Interviewer: The site on this PPC domain-containing protein from a Marinimicrobia bacterium combines a strand edge that needs backbone partners, a helix with greasy and charged side chains, and a polar loop. How does an 85-residue minibinder satisfy them together?

The target sequence is MDKSRAYMTLAKGDNINKTFESFAEVKGVGCAWLNGIGALENPEIGYYSLEDKSYYRKTFKGEYELTSLIGNITLKEGKPFSHTHITFSDTEFRVFGGHLFNANITAAGEFIMQFGSDEINREMNAEIGLPLWCLEESLG

The starting binder is SSEARRALVRRKRAEVDALADELRAEGKIARIVLFLDDDGVGVLLTVAKGGPDDDADDAEPDAVYLFNLSSPDDDDVEVRARRRR

Co-folded model of the target and the binder:
Amino acid sequence: MDKSRAYMTLAKGDNINKTFESFAEVKGVGCAWLNGIGALENPEIGYYSLEDKSYYRKTFKGEYELTSLIGNITLKEGKPFSHTHITFSDTEFRVFGGHLFNANITAAGEFIMQFGSDEINREMNAEIGLPLWCLEESLG
Amino acid sequence: SSEARRALVRRKRAEVDALADELRAEGKIARIVLFLDDDGVGVLLTVAKGGPDDDADDAEPDAVYLFNLSSPDDDDVEVRARRRR
């Protein structure tokens, strides 16, 4: 069967994306879907500007409620690459979000990774300026 | 039995915790990710060089270990980490 899933707990100090990438490398995962919730600190998020072909980036200092994480694992130059977006809230319940560059778990992180034997490769798209899914070159 | 399975998981978890403590006593950064998949309860243990004021998030792992806590066999597998230097 080519479908699997892992329920993962991340602990205080774990870097979200780096942990997903390490897990994927050990498990030989080249195509996965991710989602979860938890608590995090110092999220650095971005917004991609097509006009500038670059990210606006901002680090939110402090601790926040991780209200959603959604993303995927694919292969970039043969290595697992974690592409995730998050939403998170402060003590006044204001919500922020964007493309996740970096954040560390605080109280807990609870996630599911859904994966199989398929691989999706990313290749740089010169028009967009990002490494995008290349489904034509992917293996099933 | 379910009690036997839980006792096995507890024993093997204690062994992983002890290894992580030994690594930390040597000055290394040891991180544990607990997970549940089709093979049962597992641990991913990542090990990196540490330093007094090094940012732990920037440390590349020197070694990555995969443990199956639900298996009565000791078929734990060291997965080679990327070498950085």

Designer: All structures and binding effects here are computed predictions, not measurements. Initially, binder Leu34 and Leu36 pair through their backbones with target Thr9 and Tyr7. Binder Phe35, Leu44, Val64 and Leu66 cover the target helix, while binder Arg31 reaches the loop at target Gly13 and Asp14. Each trial modifies the parent sequence, meaning the best design so far.

Interviewer: If the first trial introduces p.Asp58Ser and p.Leu66Trp, should we expect improvement?

Designer: No, expect no meaningful change. In the binder's second helix, Ser58 adds a backbone hydrogen bond to target Lys18. On the third strand, Trp66 keeps leucine's contact with target Val26 and extends to Lys27. The added reach brings no net gain, so the parent sequence stays.

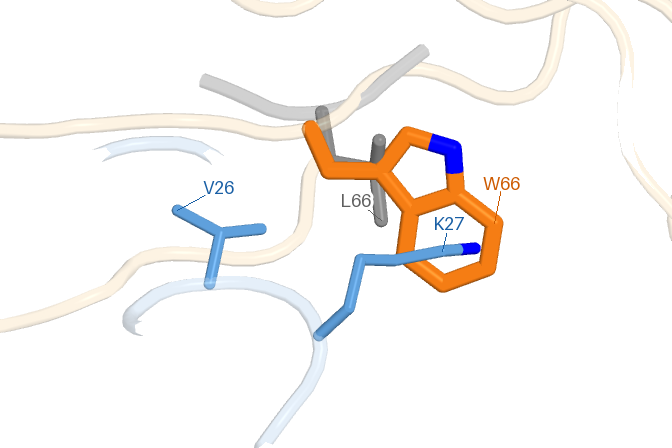
Replacement p.Leu66Trp beside target Val26 and Lys27, with the old side chain gray, the new one orange and target residues blue. Here and below, any dashes link polar atoms that lie close in one sampled model; the text follows the consensus of the predictions, so the two can differ.

Interviewer: Should the variant with p.Asp58Asn and p.Val64Ile bind worse than the parent sequence?

Designer: No, it is predicted to bind better, and both replacements carry forward. Asp58 has no stable partner, whereas Asn58 hydrogen-bonds to target Asn15, Asn104 and the Lys18 backbone. An amide can both donate and accept, which may suit those asparagines. On the third strand, the larger Ile64 adds target Ser22 to valine's contact with Val26. Either replacement could be responsible.

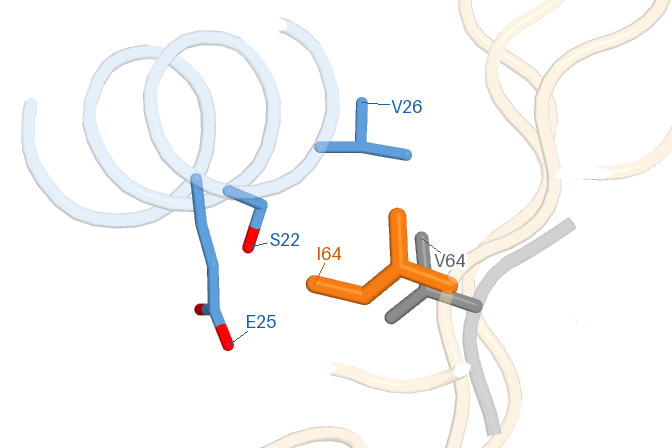
Replacement p.Val64Ile with target Ser22, Glu25 and Val26.

Interviewer: Any binding benefit from p.Leu36Met with p.Asp38Gln?

Designer: No predicted benefit, no harm. Met36, on the first strand, keeps the backbone pairing and rests against target Tyr7. In the following loop, Gln38 hydrogen-bonds to target Ser4, which aspartate only grazes. Neither is kept.

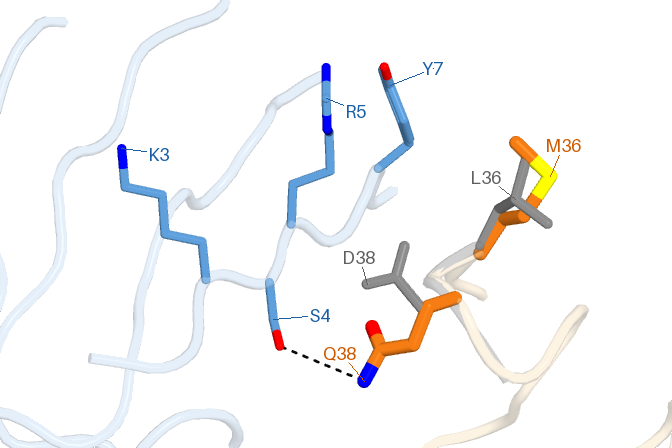
Replacements p.Leu36Met and p.Asp38Gln with target Lys3, Ser4, Arg5 and Tyr7.

Interviewer: Should we expect p.Val33Ser and p.Leu66Tyr to improve the binder?

Designer: No, expect a decline. On the first strand, Ser33 trades valine's packing against target Thr19 for a hydrogen bond to Asp14, and binder Arg31 loses its bonds to target Asp14 and the Lys12 backbone. Tyr66 retains its packing and hydrogen-bonds to target Lys27. The new polar bonds apparently fail to repay the losses.

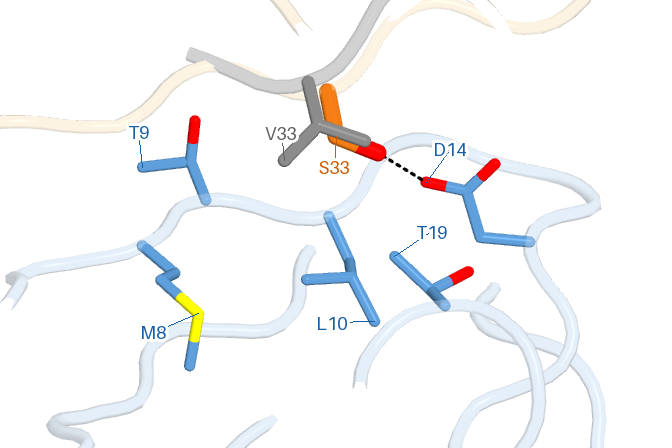
Replacement p.Val33Ser with target Met8, Thr9, Leu10, Asp14 and Thr19.

Interviewer: Would p.Asp37Glu with p.Arg84Ala weaken binding?

Designer: No, it should be about the same. At loop position 37, either acid touches target Ala6 and forms a salt bridge with Lys27, so the extra length seems tolerated. Position 84, near the binder's end, has no lasting target contact either way.

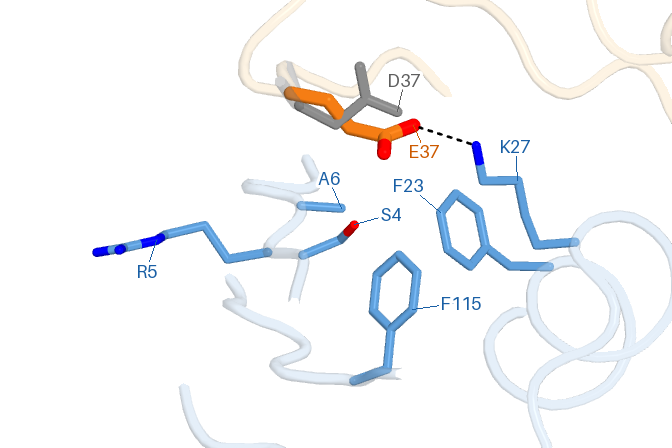
Replacement p.Asp37Glu with target residues including Ala6, Phe23 and Lys27.

Interviewer: Is there any benefit from p.Asp37Pro and p.Ile64Tyr?

Designer: None, the pair is a large predicted liability. Pro37 gains a backbone hydrogen bond to target Arg5 but gives up the Ala6 contact and Lys27 salt bridge. Tyr64 still meets target Ser22 and Val26, yet binder Phe35, Leu44 and Leu66 each lose some helix contact. A stiffened loop or a bulky ring could be disturbing the fit.

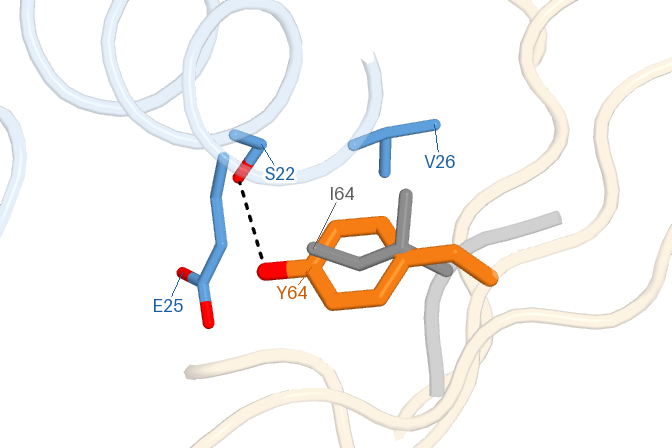
Replacement p.Ile64Tyr with target Ser22, Glu25 and Val26.

Interviewer: If we introduce p.Phe35Lys and p.Arg84Leu, should the binder improve?

Designer: No, expect a steep decline. From the first strand, Phe35 lies against target Met8, Phe23 and Lys27, while Lys35 retains only Phe23. Position 84 still makes no steady contact, so the likelier cause is a positive charge in a greasy patch beside a target lysine.

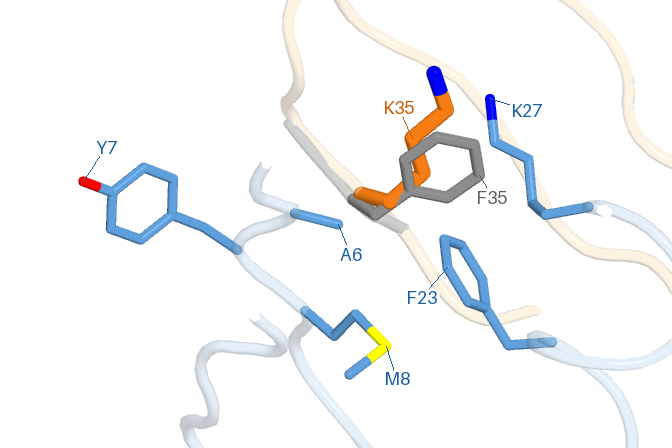
Replacement p.Phe35Lys with target residues including Met8, Phe23 and Lys27.

Interviewer: Should p.Arg31Lys with p.Leu36Asn bind worse than the parent sequence?

Designer: Yes, the prediction is worse. Arg31, early in the first strand, bonds to the target's Lys12 backbone, lies against Gly13 and forms a salt bridge with Asp14. Lys31 merely brushes that loop, while Asn36 preserves the backbone pairing. Arginine's reach and broad guanidinium group may matter beyond charge alone.

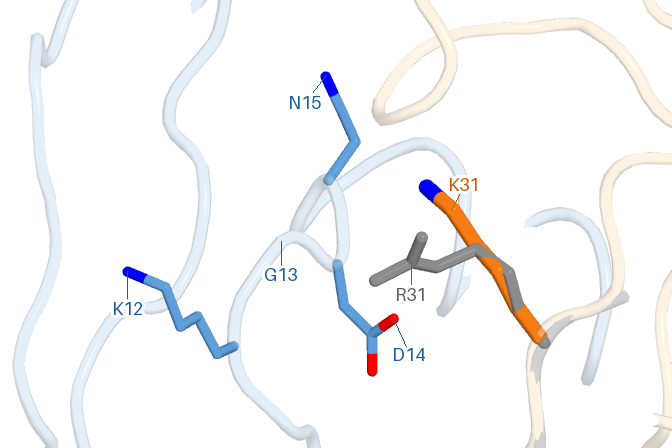
Replacement p.Arg31Lys with target Lys12, Gly13, Asp14 and Asn15.

Interviewer: Does binding benefit from p.Arg31Val and p.Leu36Met?

Designer: No, they are predicted to be a major liability. Short, uncharged Val31 scarcely reaches target Asp14, and binder Asp57, Asn58 and Ile64 also shed contacts. Met36 behaves as in its earlier, neutral trial, which points toward the missing arginine.

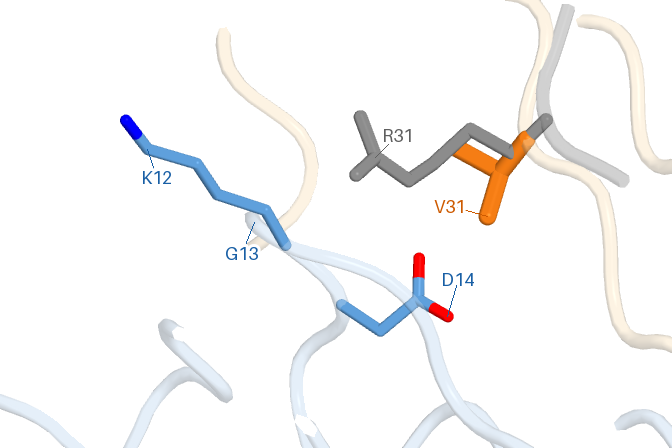
Replacement p.Arg31Val with target Lys12, Gly13 and Asp14.

Interviewer: Should we expect improvement from p.Leu36Met with p.Glu60Asp?

Designer: No, expect little change. Met36 again adds packing against target Tyr7. At loop position 60, the shorter acid keeps the salt bridge with target Lys18, suggesting that either length serves.

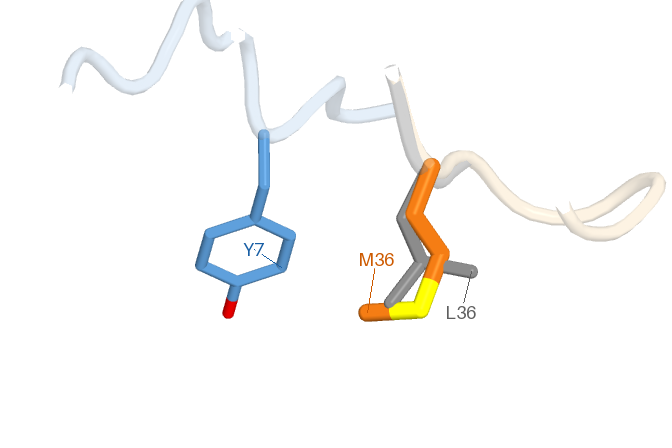
Replacement p.Leu36Met with target Tyr7.

Interviewer: Would the variant with p.Leu36Lys and p.Asn58Asp bind less well?

Designer: Yes, it should bind worse. Lys36 maintains the backbone pairing with target Tyr7, but Asp58 loses the hydrogen bonds to target Asn15, Asn104 and Lys18. Aspartate has asparagine's shape without its side-chain donor, which may explain the decline.

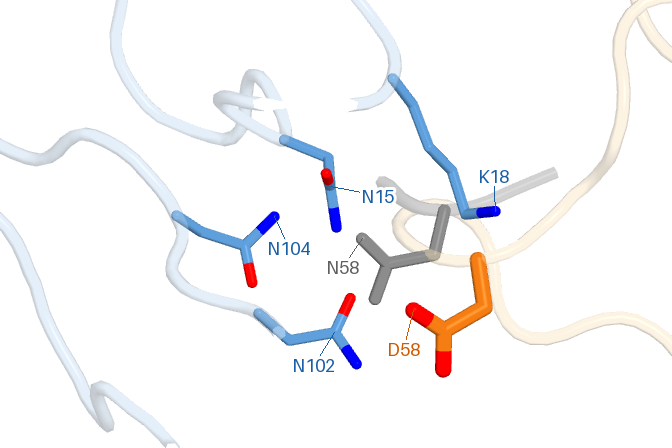
Replacement p.Asn58Asp with target Asn15, Lys18, Asn102 and Asn104.

Interviewer: Any benefit from p.Leu34Asn and p.Arg84Ser?

Designer: Neither benefit nor harm is predicted. Asn34, on the first strand, loses a secondary hydrogen bond to target Thr9 but keeps the backbone pairing, which needs no particular side chain. Ser84, like arginine, finds no steady partner.

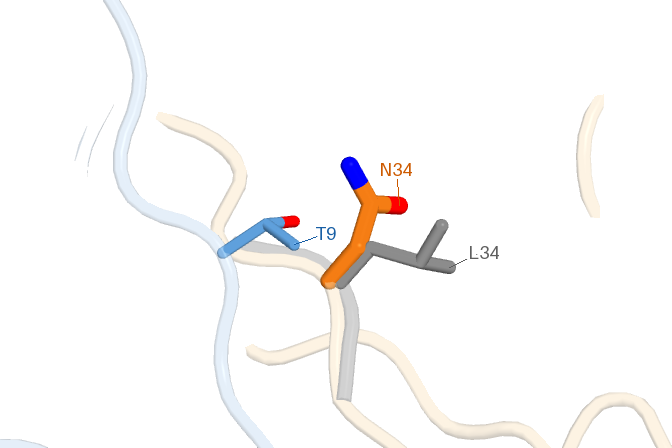
Replacement p.Leu34Asn with target Thr9.

Interviewer: If we introduce p.Val33Phe and p.Pro61His, should binding improve?

Designer: No, expect a large decline. Phe33 touches target Thr19 as valine does, and loop position 61 only skims target Ser22 either way. Binder Arg31 and Asp57 lose contacts with target Lys12 and Gly13, respectively. Crowding by the ring or a loop loosened without proline is plausible, but the contacts leave the size of the drop unexplained.

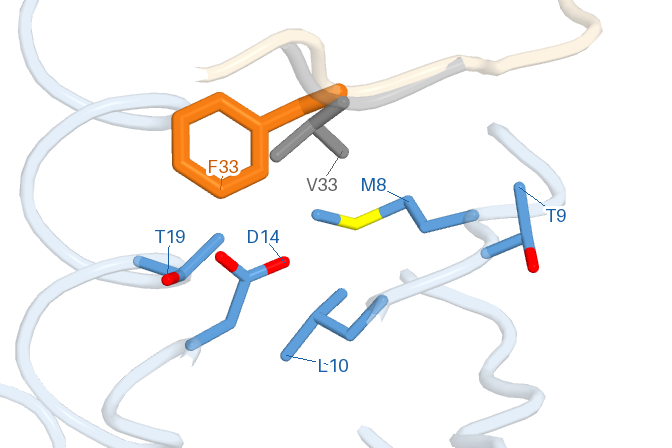
Replacement p.Val33Phe with target Met8, Thr9, Leu10, Asp14 and Thr19.

Interviewer: Should p.Arg31Pro with p.Leu34Asp fall below the parent sequence?

Designer: Yes, weaker binding is predicted. Pro31 cannot reproduce arginine's bonds to the target loop, and binder Asn58 loses target Asn15. Asp34 keeps only the backbone pairing with target Thr9, as Asn34 does. Losing arginine is a likely cause, though the new acid may contribute.

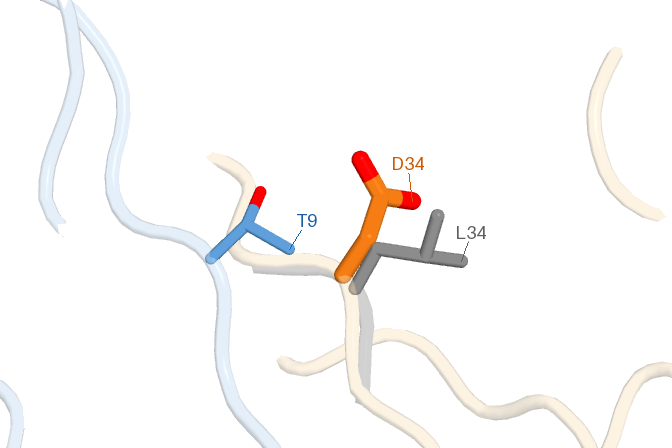
Replacement p.Leu34Asp with target Thr9.

Interviewer: Is there a binding benefit from p.Leu36Lys and p.Ala81Gly?

Designer: No, the predicted effect is neutral. Lys36 still pairs with target Tyr7, and position 81, on the fourth strand, stays out of steady contact. Lysine's apparent harmlessness here points to Asp58 as the problem in their shared trial.

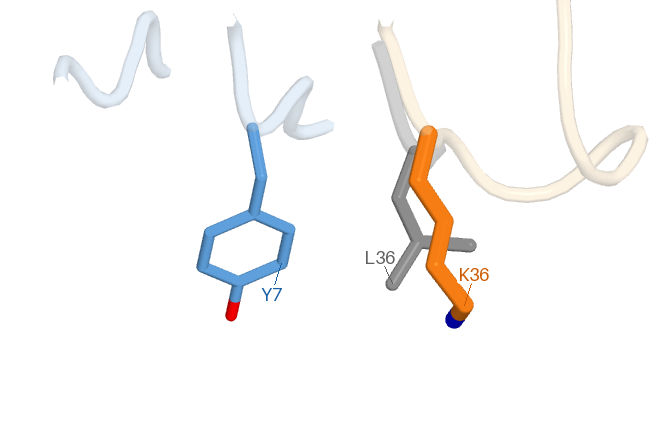
Replacement p.Leu36Lys with target Tyr7.

Interviewer: Should we expect p.Asp21Ala and p.Phe35Leu to improve the binder?

Designer: Yes, improvement is expected, and both enter the parent sequence. Leu35 keeps target Met8 and Phe23 but releases Lys27, which gains a salt bridge with binder Asp39. Binder Leu34 and Asp38 now pack against target Thr9 and Ser4. A smaller hydrophobe may let the strand settle better. Position 21 has no steady target contact, but alanine could stabilize the binder's first helix, so the credit remains open.

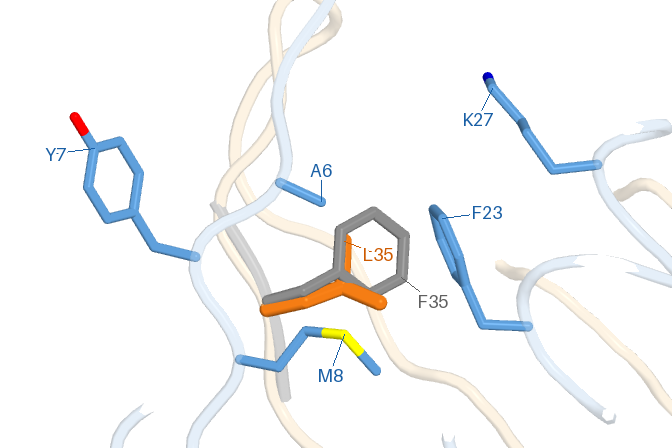
Replacement p.Phe35Leu with target residues including Met8, Phe23 and Lys27.

Interviewer: Would p.Asp55Pro with p.Glu78Lys bind worse than this parent sequence?

Designer: Yes, a decline is predicted. On the fourth strand, Glu78 forms a salt bridge with target Lys27, and reversing the charge removes it. Binder Leu66 also loses target Phe23. Position 55 makes no steady contact before or after, though proline might distort the second helix.

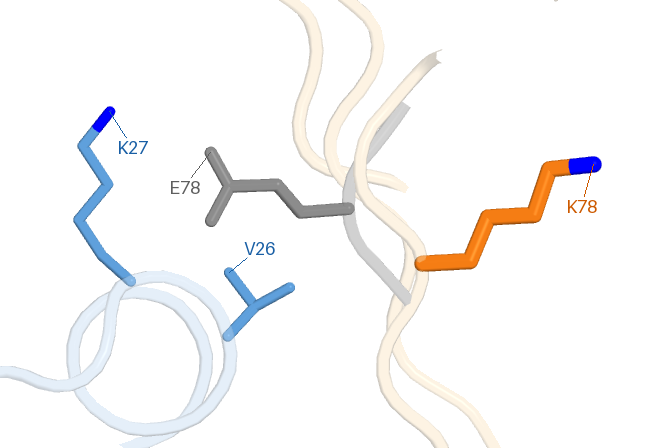
Replacement p.Glu78Lys with target Val26 and Lys27.

Interviewer: Any benefit from p.Arg31Ala and p.Leu36Arg?

Designer: None, they are a predicted liability. Ala31 gives up the packing on target Gly13 and the Asp14 salt bridge, and binder Asn58 loses target Asn104. Arg36 keeps the backbone pairing with target Tyr7, but an arginine there apparently cannot compensate.

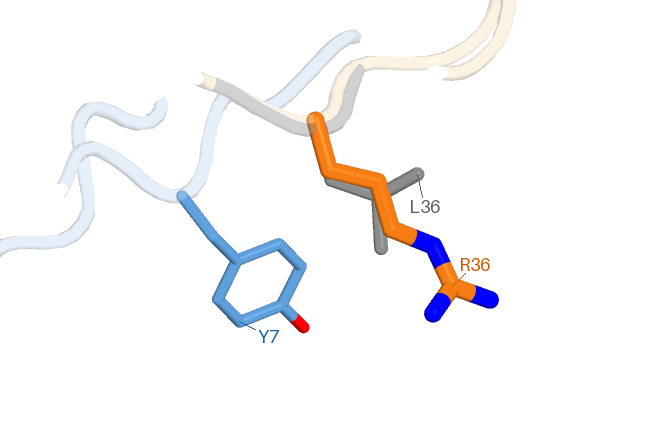
Replacement p.Leu36Arg with target Tyr7.

Interviewer: Which design is best overall?

Designer: The one carrying p.Asp21Ala, p.Phe35Leu, p.Asp58Asn and p.Val64Ile. It is predicted to bind far better than the start, with a confidently modelled interface.

Its sequence is SSEARRALVRRKRAEVDALAAELRAEGKIARIVLLLDDDGVGVLLTVAKGGPDDDADNAEPDAIYLFNLSSPDDDDVEVRARRRR

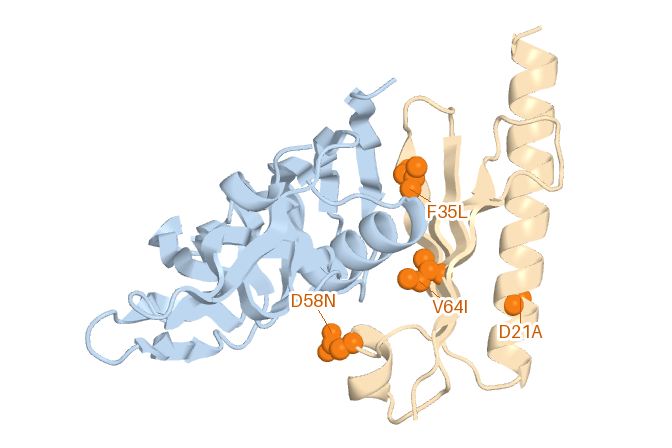
The final complex, with the target pale blue, the binder pale orange and side chains that differ from the start as orange spheres.

Interviewer: What does this target want from a binder?

Designer: The predictions favor backbone pairing from binder positions 34 and 36 to target Thr9 and Tyr7, with some freedom in those side chains. They favor moderately sized hydrophobes toward the helix: Val33 on target Thr19, Leu35 on Met8 and Phe23, and Leu44, Ile64 and Leu66 across target Ser22, Phe23 and Val26.

Around that core, they favor Arg31 for target Asp14 and an amide at 58 for target Asn15 and Asn104. Binder acids at 39 and 78 meet target Lys27, another at 60 meets Lys18, and binder Arg80 and Arg82 meet target Glu25.

Because replacements come in pairs, individual blame is an inference. Still, the predictions argue against replacing Arg31, putting lysine at 35 or 78, returning to aspartate at 58, using serine at 33, placing proline at 37 or 55, or adding aromatic bulk at 33 or 64.